Client: How does a nanobody grip a site where greasy methionine and phenylalanine side chains lie beside exposed backbone, a loop containing proline and glycine, and charges of both signs? The target is a bacterial transcriptional regulator: MDLIEELREIRDKADRLIETYRYSEIACDRDDAYLAVLAEARGEWRSIDDVRKELAHGGRPVSKGAVGAVLLDLEKAGRLEGMMFPTGRPRGEKRYRSLRSARGG

The starting nanobody, numbered sequentially rather than by an antibody scheme, is: QVKLEESGGGLVQAGRSLRLSCAASEHTDSLNSMGWFRQAPGKERESVAVINVGSGSTSYADSVKGRFTISRDNAKKTLYLQMNSLKPEDTAVYYCAAISKSDPQSVSWGQGTQVTVSS

The predicted pose of the binder on its target:
């Protein structure tokens, strides 16, 4: 009798499909939220804390560390532009902006 | 530690131009970013312009966009600020700033150069 084995194969396939969908949807939603915050800034530079505050206002409370890690990953993936800014204090500050496809800033 | 020296300040009539220079002790290739700040009497020091040495990307304060241009000359180890259409409210001490690649969390400052714009 292969019925039990058939049911296990269906369940295993369904579990894999559900997990793949959840990972894809979660990653897209997170990245899209970060990209949207910077797109709404219309090319202005935003600090990690600026992005954190806008994400929290939009219902995504996250730590500065988590925001910084995601922004760095998106920069490395070519989805964002980052730069170190002198701030008038002894320490510089990393800021980010959307990739505007046109030149001109 | 990067040493920075500003020059090119002076007294100028409104509507005229000045070009500030900042000499660095190191080649600009060893730097991550450079910028200009200014401080008017009784005010906090404010950012004017910043440039990423590697990419050439820039940022300007809204009050100077379209009038000021930041640039660099790697061969001369020099950062420039071209200031056009000067206004009395641009009167300030202008400071050069740099962040080295070796210590990207630390900012080096010059001693400043006075710019005075008369009406």

Consultant: It has to cover nonpolar surface while finding partners for the polar groups it buries. Here the target offers a strand carrying Met83, Met84 and Phe85, then a loop from Pro86 to Gly92, with Trp45 nearby. All structures and changes in binding come from computation, not measurement. Each round alters the nanobody and is compared with the baseline, the best design so far.

Client: The first round changes serine 33 to tryptophan, serine 55 to arginine and serine 57 to leucine. Ser33 hydrogen-bonds to the target's Met84 backbone, Ser57 bonds to its Glu81, and Ser55 grazes that glutamate. What happens?

Consultant: The modelled interface deteriorates sharply, leaving no reliable pose. Replacing small hydrogen-bonding side chains with bulky ones may both crowd the strand and leave its polar groups unpaired.

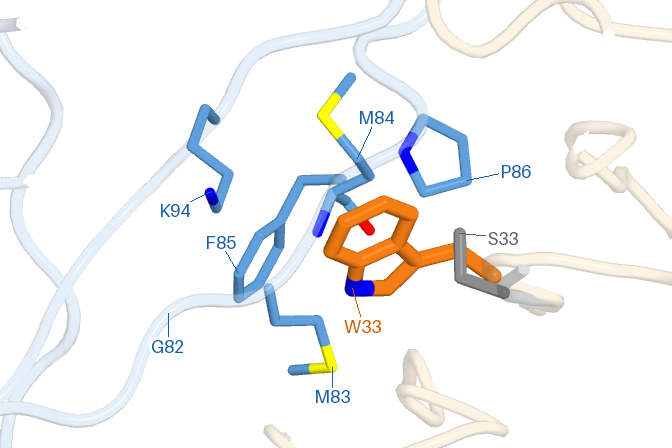
Serine 33 to tryptophan, overlaid on the earlier pose near target Met83, Met84 and Phe85, with the old side chain gray, the new one orange and the target blue. Here and below, any dashes link polar atoms that lie close in one sampled model; a bond that most other predictions lack is treated as absent in the text.

Client: What about asparagine 52 to lysine with isoleucine 99 to valine? Asn52 rests on target Met83, and Ile99 on Met84 and Pro86.

Consultant: The modelled interface deteriorates, and the placement becomes uncertain. Lysine may bring an unpaired charge against methionine, while valine offers less nonpolar surface.

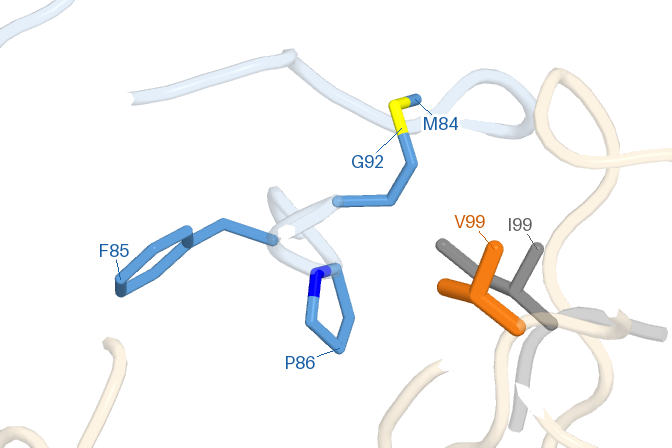
Isoleucine 99 to valine, beside target Met84, Phe85 and Pro86.

Client: Round three takes serine 33 to alanine and glutamine 105 to glycine. They hydrogen-bond to the target's Met84 backbone and Arg91, respectively.

Consultant: There is a large deterioration in the modelled interface, with no trustworthy pose. Neither replacement adds bulk, so lost hydrogen bonds are a likelier explanation than crowding.

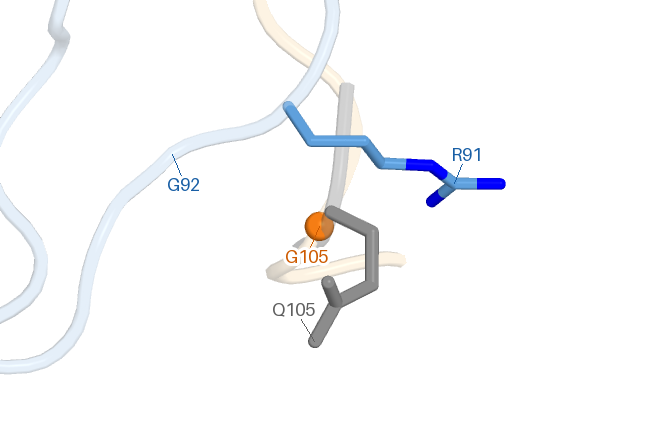
Glutamine 105 to glycine, beside target Arg91 and Gly92.

Client: Consider valine 50 to threonine, isoleucine 99 to proline and serine 106 to glycine. Val50 lies against target Met83, Phe85 and Pro86, Ile99 covers Met84 and Pro86, and Ser106 brushes Pro90.

Consultant: The modelled interface deteriorates badly, and no convincing arrangement emerges. Threonine puts a hydroxyl into a greasy patch, while proline and glycine could reshape CDR3, the third binding loop.

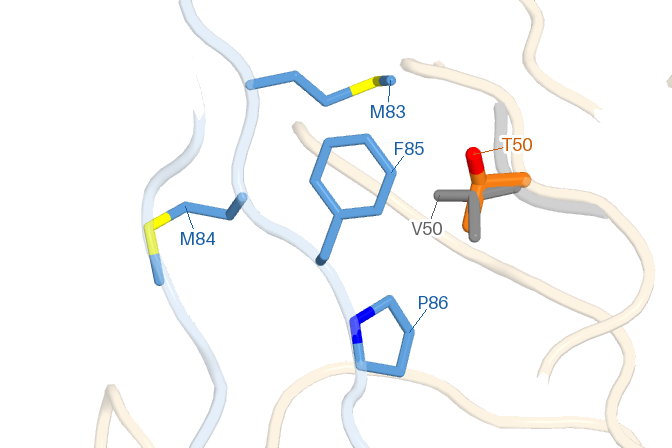
Valine 50 to threonine, overlaid on the earlier pose near target Met83, Phe85 and Pro86.

Client: And aspartate 29 to phenylalanine with serine 59 to aspartate? Asp29 has no lasting contact, while Ser59 sits against target Trp45 and Phe85.

Consultant: The modelled interface improves, making this the baseline. Phe29 has no lasting contact either, and Asp59 keeps the same aromatic neighbors, so these contacts don't explain the gain. In this model, the nanobody's Gln105 bonds backbone to backbone with target Gly92.

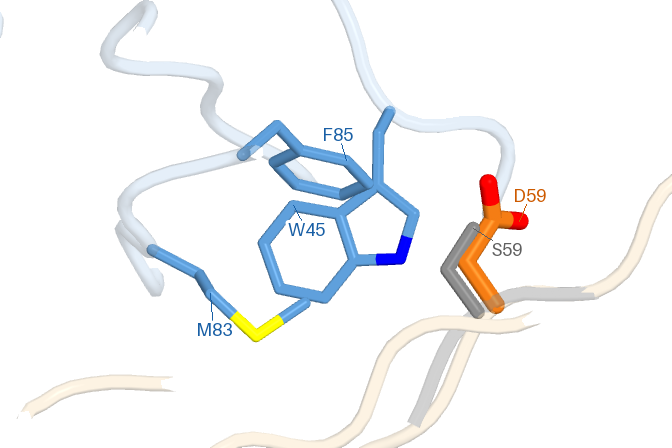
Serine 59 to aspartate, beside target Trp45, Met83 and Phe85.

Client: Round six changes isoleucine 51 to leucine and alanine 97 to serine. Ile51 skims target Met83, and Ala97 rests on Pro86.

Consultant: This pair makes the modelled interface deteriorate. Both positions keep their contacts, but the nanobody's Gln105 loses its bond to Gly92. A hydroxyl may suit the proline ring less well than alanine's methyl does.

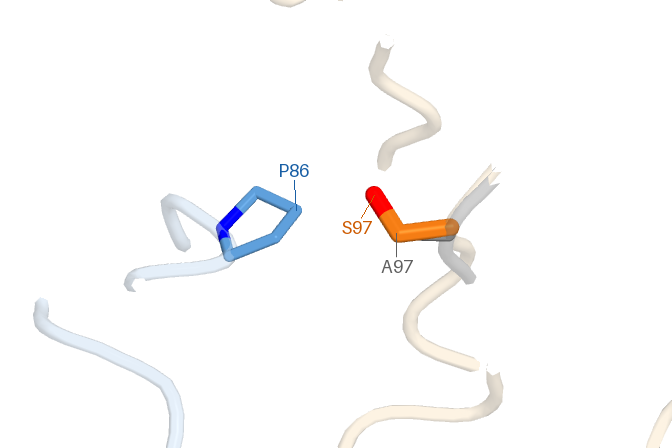
Alanine 97 to serine, beside target Pro86.

Client: How about serine 102 to tyrosine, glutamine 105 to aspartate and serine 106 to threonine? Ser102 has no regular partner, Gln105 bonds to target Gly92, and Ser106 brushes Pro90.

Consultant: The modelled interface deteriorates. Tyr102 finds no steady partner, Thr106 still only brushes Pro90, and Asp105 merely grazes Pro90, Arg91 and Gly92. The backbone bond disappears without replacement, which may account for the loss.

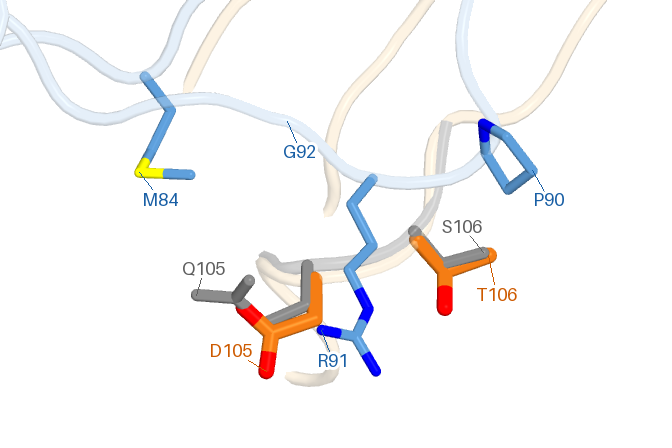
Glutamine 105 to aspartate and serine 106 to threonine, beside target Pro90, Arg91 and Gly92.

Client: Round eight combines threonine 58 to glycine, serine 106 to phenylalanine and valine 107 to isoleucine. Thr58 skims target Trp45 and Arg97, and Ser106 skims Pro90. Val107 nestles against Pro86, Pro90 and Arg91, with a backbone bond to Pro90.

Consultant: The result is a deterioration of the modelled interface. Gly58's backbone bonds to Trp45, Phe106 stays at the fringe of Pro90, and Ile107 additionally reaches Thr87 and Gly92 but loses the Pro90 bond. Broader contact may not repay lost backbone pairing.

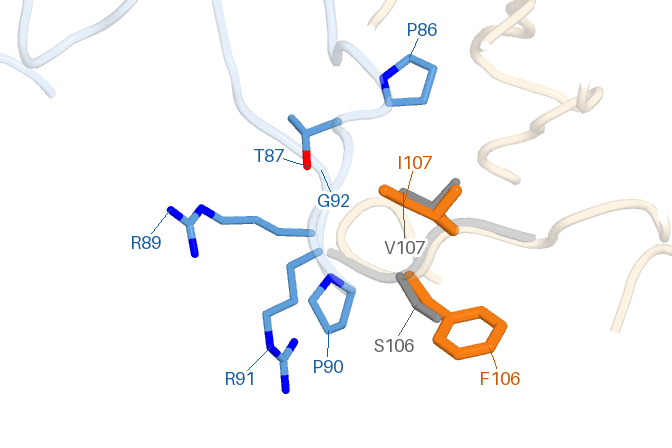
Valine 107 to isoleucine and serine 106 to phenylalanine, beside target Pro86, Pro90 and Arg91.

Client: What follows from valine 50 to tryptophan, serine 57 to arginine and glutamine 105 to aspartate? Val50 covers target Met83, Phe85 and Pro86, Ser57 bonds to Glu81, and Gln105 to Gly92.

Consultant: The modelled interface deteriorates severely, without a dependable pose. Tryptophan may overfill valine's space. Arginine could pair with Glu81 in principle, but it is long, and the target's own Arg97 is nearby.

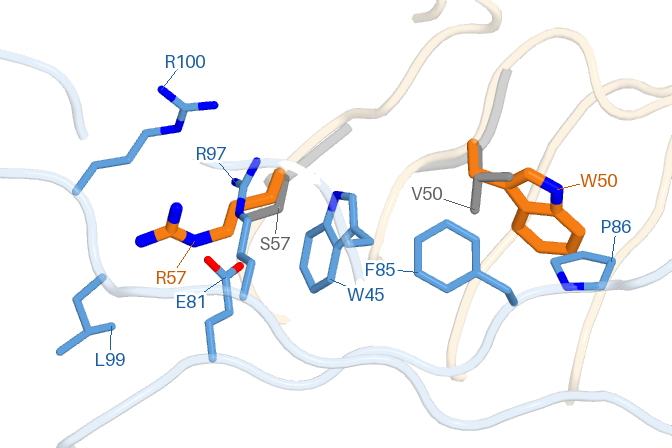
Valine 50 to tryptophan and serine 57 to arginine, overlaid on the earlier pose near target Glu81, Phe85, Pro86 and Arg97.

Client: Take serine 33 to glycine with threonine 58 to isoleucine. Ser33 bonds to the target's Met84 backbone, while Thr58 lightly meets Trp45 and Arg97.

Consultant: A steep deterioration leaves the modelled interface without a credible pose. Glycine has no side chain to reach the strand, which seems more consequential than altering a marginal contact, though the mutations aren't separated.

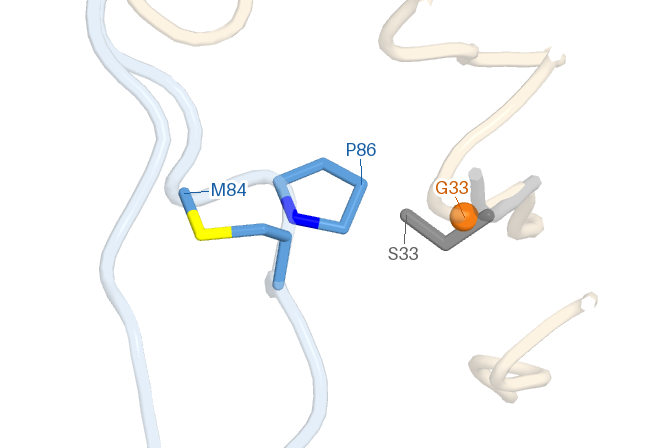
Serine 33 to glycine, overlaid on the earlier pose near target Met84 and Pro86.

Client: Round eleven pairs aspartate 59 to serine with serine 106 to threonine. Asp59 lies against target Trp45 and Phe85, and Ser106 brushes Pro90.

Consultant: The modelled interface is essentially unchanged, so the baseline stays. Ser59 keeps only Phe85, Thr106 still brushes Pro90, and the nanobody's Thr58 gains a backbone bond to Trp45. This suggests that Asp59 is not essential to the earlier gain.

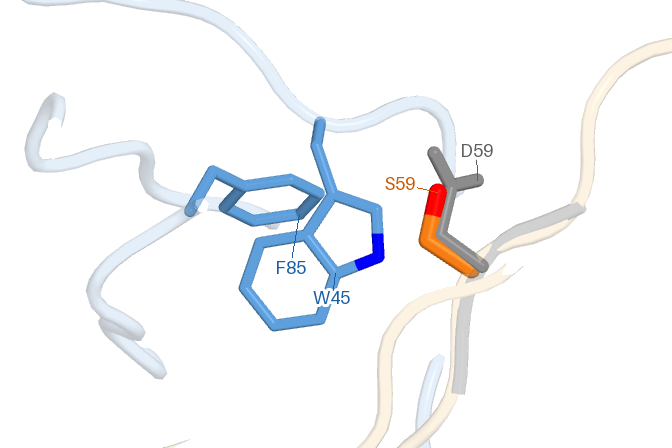
Aspartate 59 to serine, beside target Trp45 and Phe85.

Client: Suppose we change asparagine 32 to leucine, asparagine 52 to tyrosine and aspartate 59 to arginine. Asn32 touches target Met84, Asn52 touches Met83, and Asp59 meets Trp45 and Phe85.

Consultant: The modelled interface deteriorates greatly, and its geometry is left unresolved. Tyrosine and arginine may need more room than this face allows, even though target Glu44 offers arginine an opposite charge.

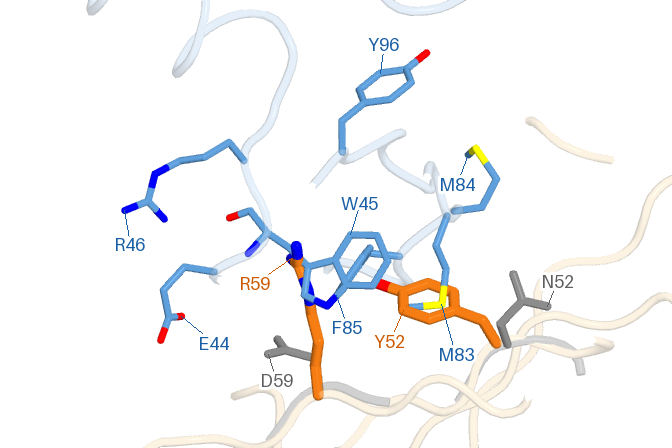
Asparagine 52 to tyrosine and aspartate 59 to arginine, overlaid on the earlier pose near target Glu44, Trp45, Met83 and Phe85.

Client: Round thirteen has asparagine 32 to tyrosine, glutamine 105 to aspartate and serine 106 to threonine. Asn32 touches target Met84, Gln105 bonds to Gly92, and Ser106 brushes Pro90.

Consultant: Here the modelled interface improves, and all three mutations enter the baseline. Tyr32 has no steady contact, but Asp105 forms a salt bridge with Arg91 and Thr106 pairs its backbone with Pro90. The nanobody's Pro104 now rests on Met84 and bonds backbone to backbone with Gly92, and its Thr58 bonds to Trp45. Meanwhile, Val50 lets go of Met83 and Val107 of Arg91.

CDR3 appears to settle differently along the target loop. The same mutations at 105 and 106 accompany a loss in round seven, so their value seems to depend on the surrounding sequence.

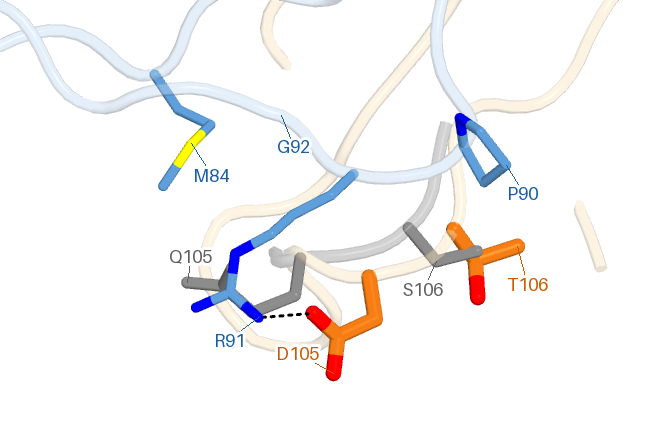
Glutamine 105 to aspartate and serine 106 to threonine, beside target Met84, Pro90, Arg91 and Gly92.

Client: What of serine 33 to methionine, asparagine 52 to arginine and proline 104 to tyrosine? Ser33 bonds to target Met84, Asn52 touches Met83, and Pro104 engages Met84 and Gly92.

Consultant: The modelled interface deteriorates drastically, with no settled pose. All three side chains grow, methionine cannot replace the hydroxyl, and losing proline may loosen CDR3.

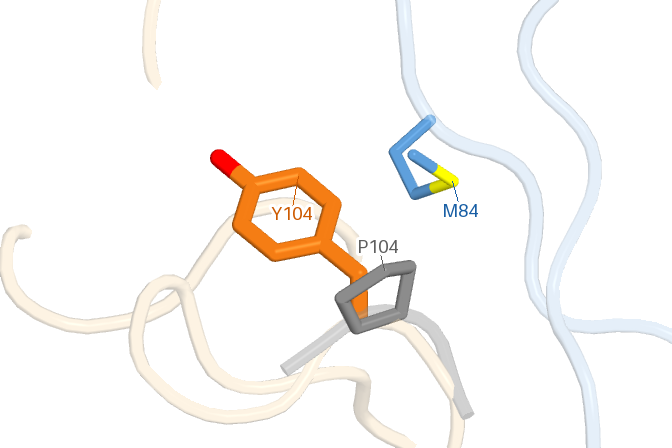
Proline 104 to tyrosine, overlaid on the earlier pose near target Met84.

Client: Round fifteen brings serine 33 to alanine, aspartate 59 to serine and aspartate 105 to glycine. Ser33 bonds to target Met84, and Asp105 pairs with Arg91. Asp59 meets Trp45 and Phe85, close to the similarly charged Glu44.

Consultant: The deterioration in the modelled interface is large, and no pose is convincing. Serine at 59 is tolerated in round eleven, so suspicion falls on the lost hydroxyl and salt bridge.

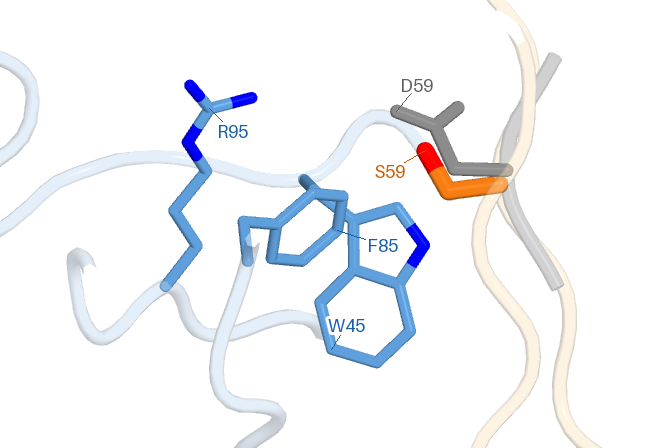
Aspartate 59 to serine, beside target Trp45, Phe85 and Arg95.

Client: And serine 33 to threonine, valine 50 to threonine and serine 57 to valine? The serines bond to target Met84 and Glu81, respectively, while Val50 covers Phe85 and Pro86.

Consultant: The modelled interface deteriorates markedly, leaving the placement in doubt. Despite modest size changes, polarity looks mismatched, with a hydroxyl facing nonpolar rings and valine facing a carboxylate. Thr33 keeps a hydroxyl, but its extra methyl may hinder it.

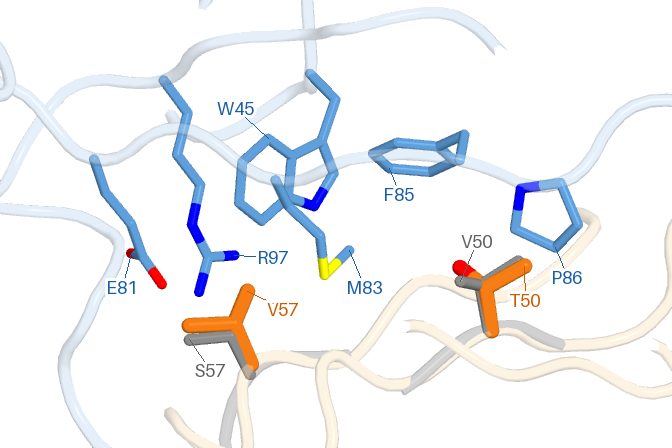
Serine 57 to valine and valine 50 to threonine, overlaid on the earlier pose near target Glu81, Phe85 and Pro86.

Client: Round seventeen changes serine 33 to tyrosine, glycine 54 to aspartate and aspartate 105 to glycine. Ser33 bonds to target Met84, Gly54 has no lasting contact, and Asp105 pairs with Arg91.

Consultant: Together they make the modelled interface deteriorate heavily, with no reliable pose. Tyrosine's hydroxyl probably sits too far out to substitute for serine's, and glycine cannot form the salt bridge.

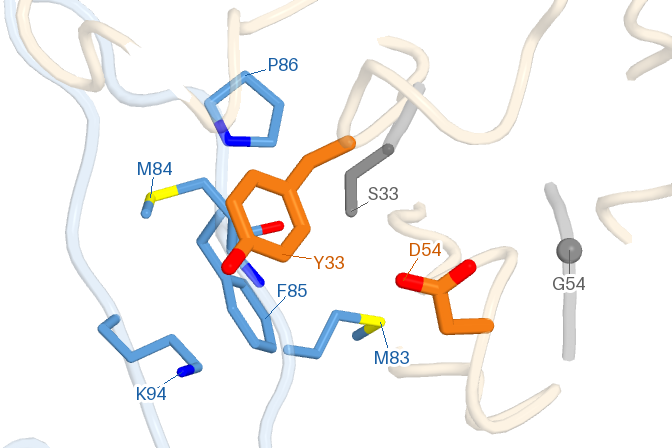
Serine 33 to tyrosine and glycine 54 to aspartate, overlaid on the earlier pose near target Met83, Met84 and Phe85.

Client: What about isoleucine 51 to valine, asparagine 52 to tyrosine and alanine 97 to valine? Ile51 skims target Met83, Asn52 rests on it, and Ala97 meets Pro86.

Consultant: The modelled interface deteriorates by a wide margin and cannot be placed with assurance. Extra bulk at 52 and 97 may hold the nanobody away from the target.

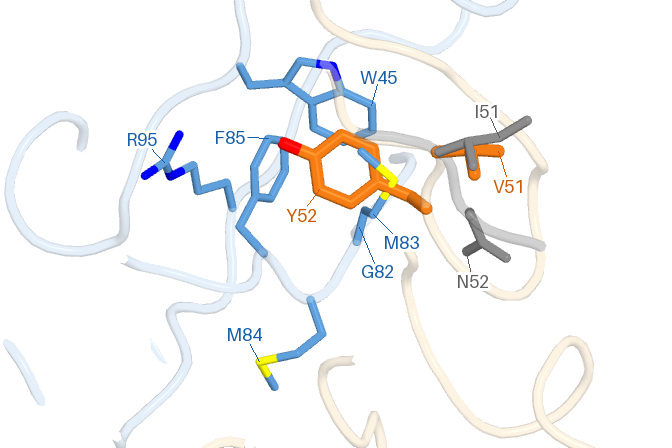
Asparagine 52 to tyrosine and isoleucine 51 to valine, overlaid on the earlier pose near target Met83, Met84 and Phe85.

Client: Round nineteen joins serine 33 to arginine with isoleucine 99 to leucine. Ser33 bonds to the target's Met84 backbone, and Ile99 covers Met84 and Pro86.

Consultant: The modelled interface suffers a major deterioration, with no clear pose. Arginine can donate hydrogen bonds but is probably too long here, and leucine's different branching may fit less snugly.

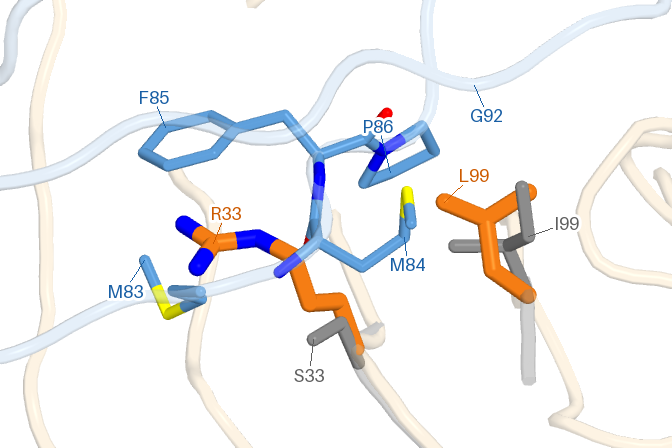
Serine 33 to arginine and isoleucine 99 to leucine, overlaid on the earlier pose near target Met84, Phe85 and Pro86.

Client: Which design comes out best overall?

Consultant: The one from round thirteen, carrying Phe29, Tyr32, Asp59, Asp105 and Thr106. It is predicted to be far better than the start, although confidence in its interface is only moderate. Its sequence is: QVKLEESGGGLVQAGRSLRLSCAASEHTFSLYSMGWFRQAPGKERESVAVINVGSGSTDYADSVKGRFTISRDNAKKTLYLQMNSLKPEDTAVYYCAAISKSDPDTVSWGQGTQVTVSS

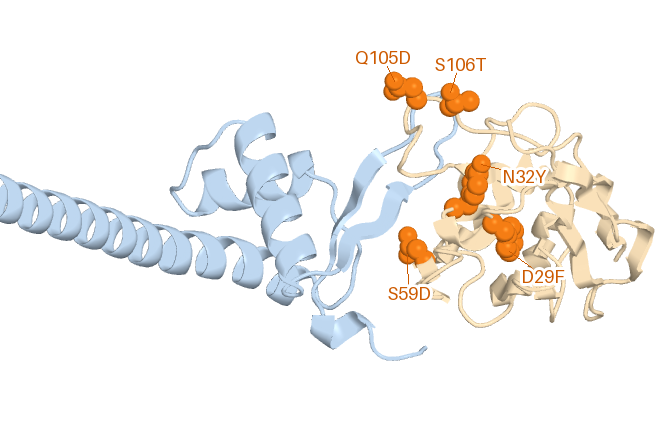
The whole final complex, with the target pale blue, the nanobody pale orange and side chains that differ from the start as orange spheres.

Client: So what does this target want from a binder?

Consultant: The predictions favor a close nonpolar fit around the target's Met84, Phe85 and Pro86, supplied by the nanobody's Val50, Ala97, Ile99 and Pro104. Its framework residues Phe37 and Trp109 extend that cover toward Thr87 and Gly88.

Along the strand, they favor compact polar side chains on the binder: Ser33 for the Met84 backbone, Ser57 for Glu81 and Asn52 against Met83. Along the loop, they favor backbone pairing from binder positions 104, 106 and 107, with Asp105 positioned to meet Arg91. At the edge, the binder's Thr58 bonds to Trp45 and its Lys65 pairs with Glu44, while position 59 accepts aspartate or serine.

They argue against replacing Ser33, lengthening Asn52, putting hydroxyls or extra bulk at 50 and 97, reshaping Ile99, or trading backbone bonds for broader contact. Because every round combines mutations, these preferences remain inferences from patterns across the variants.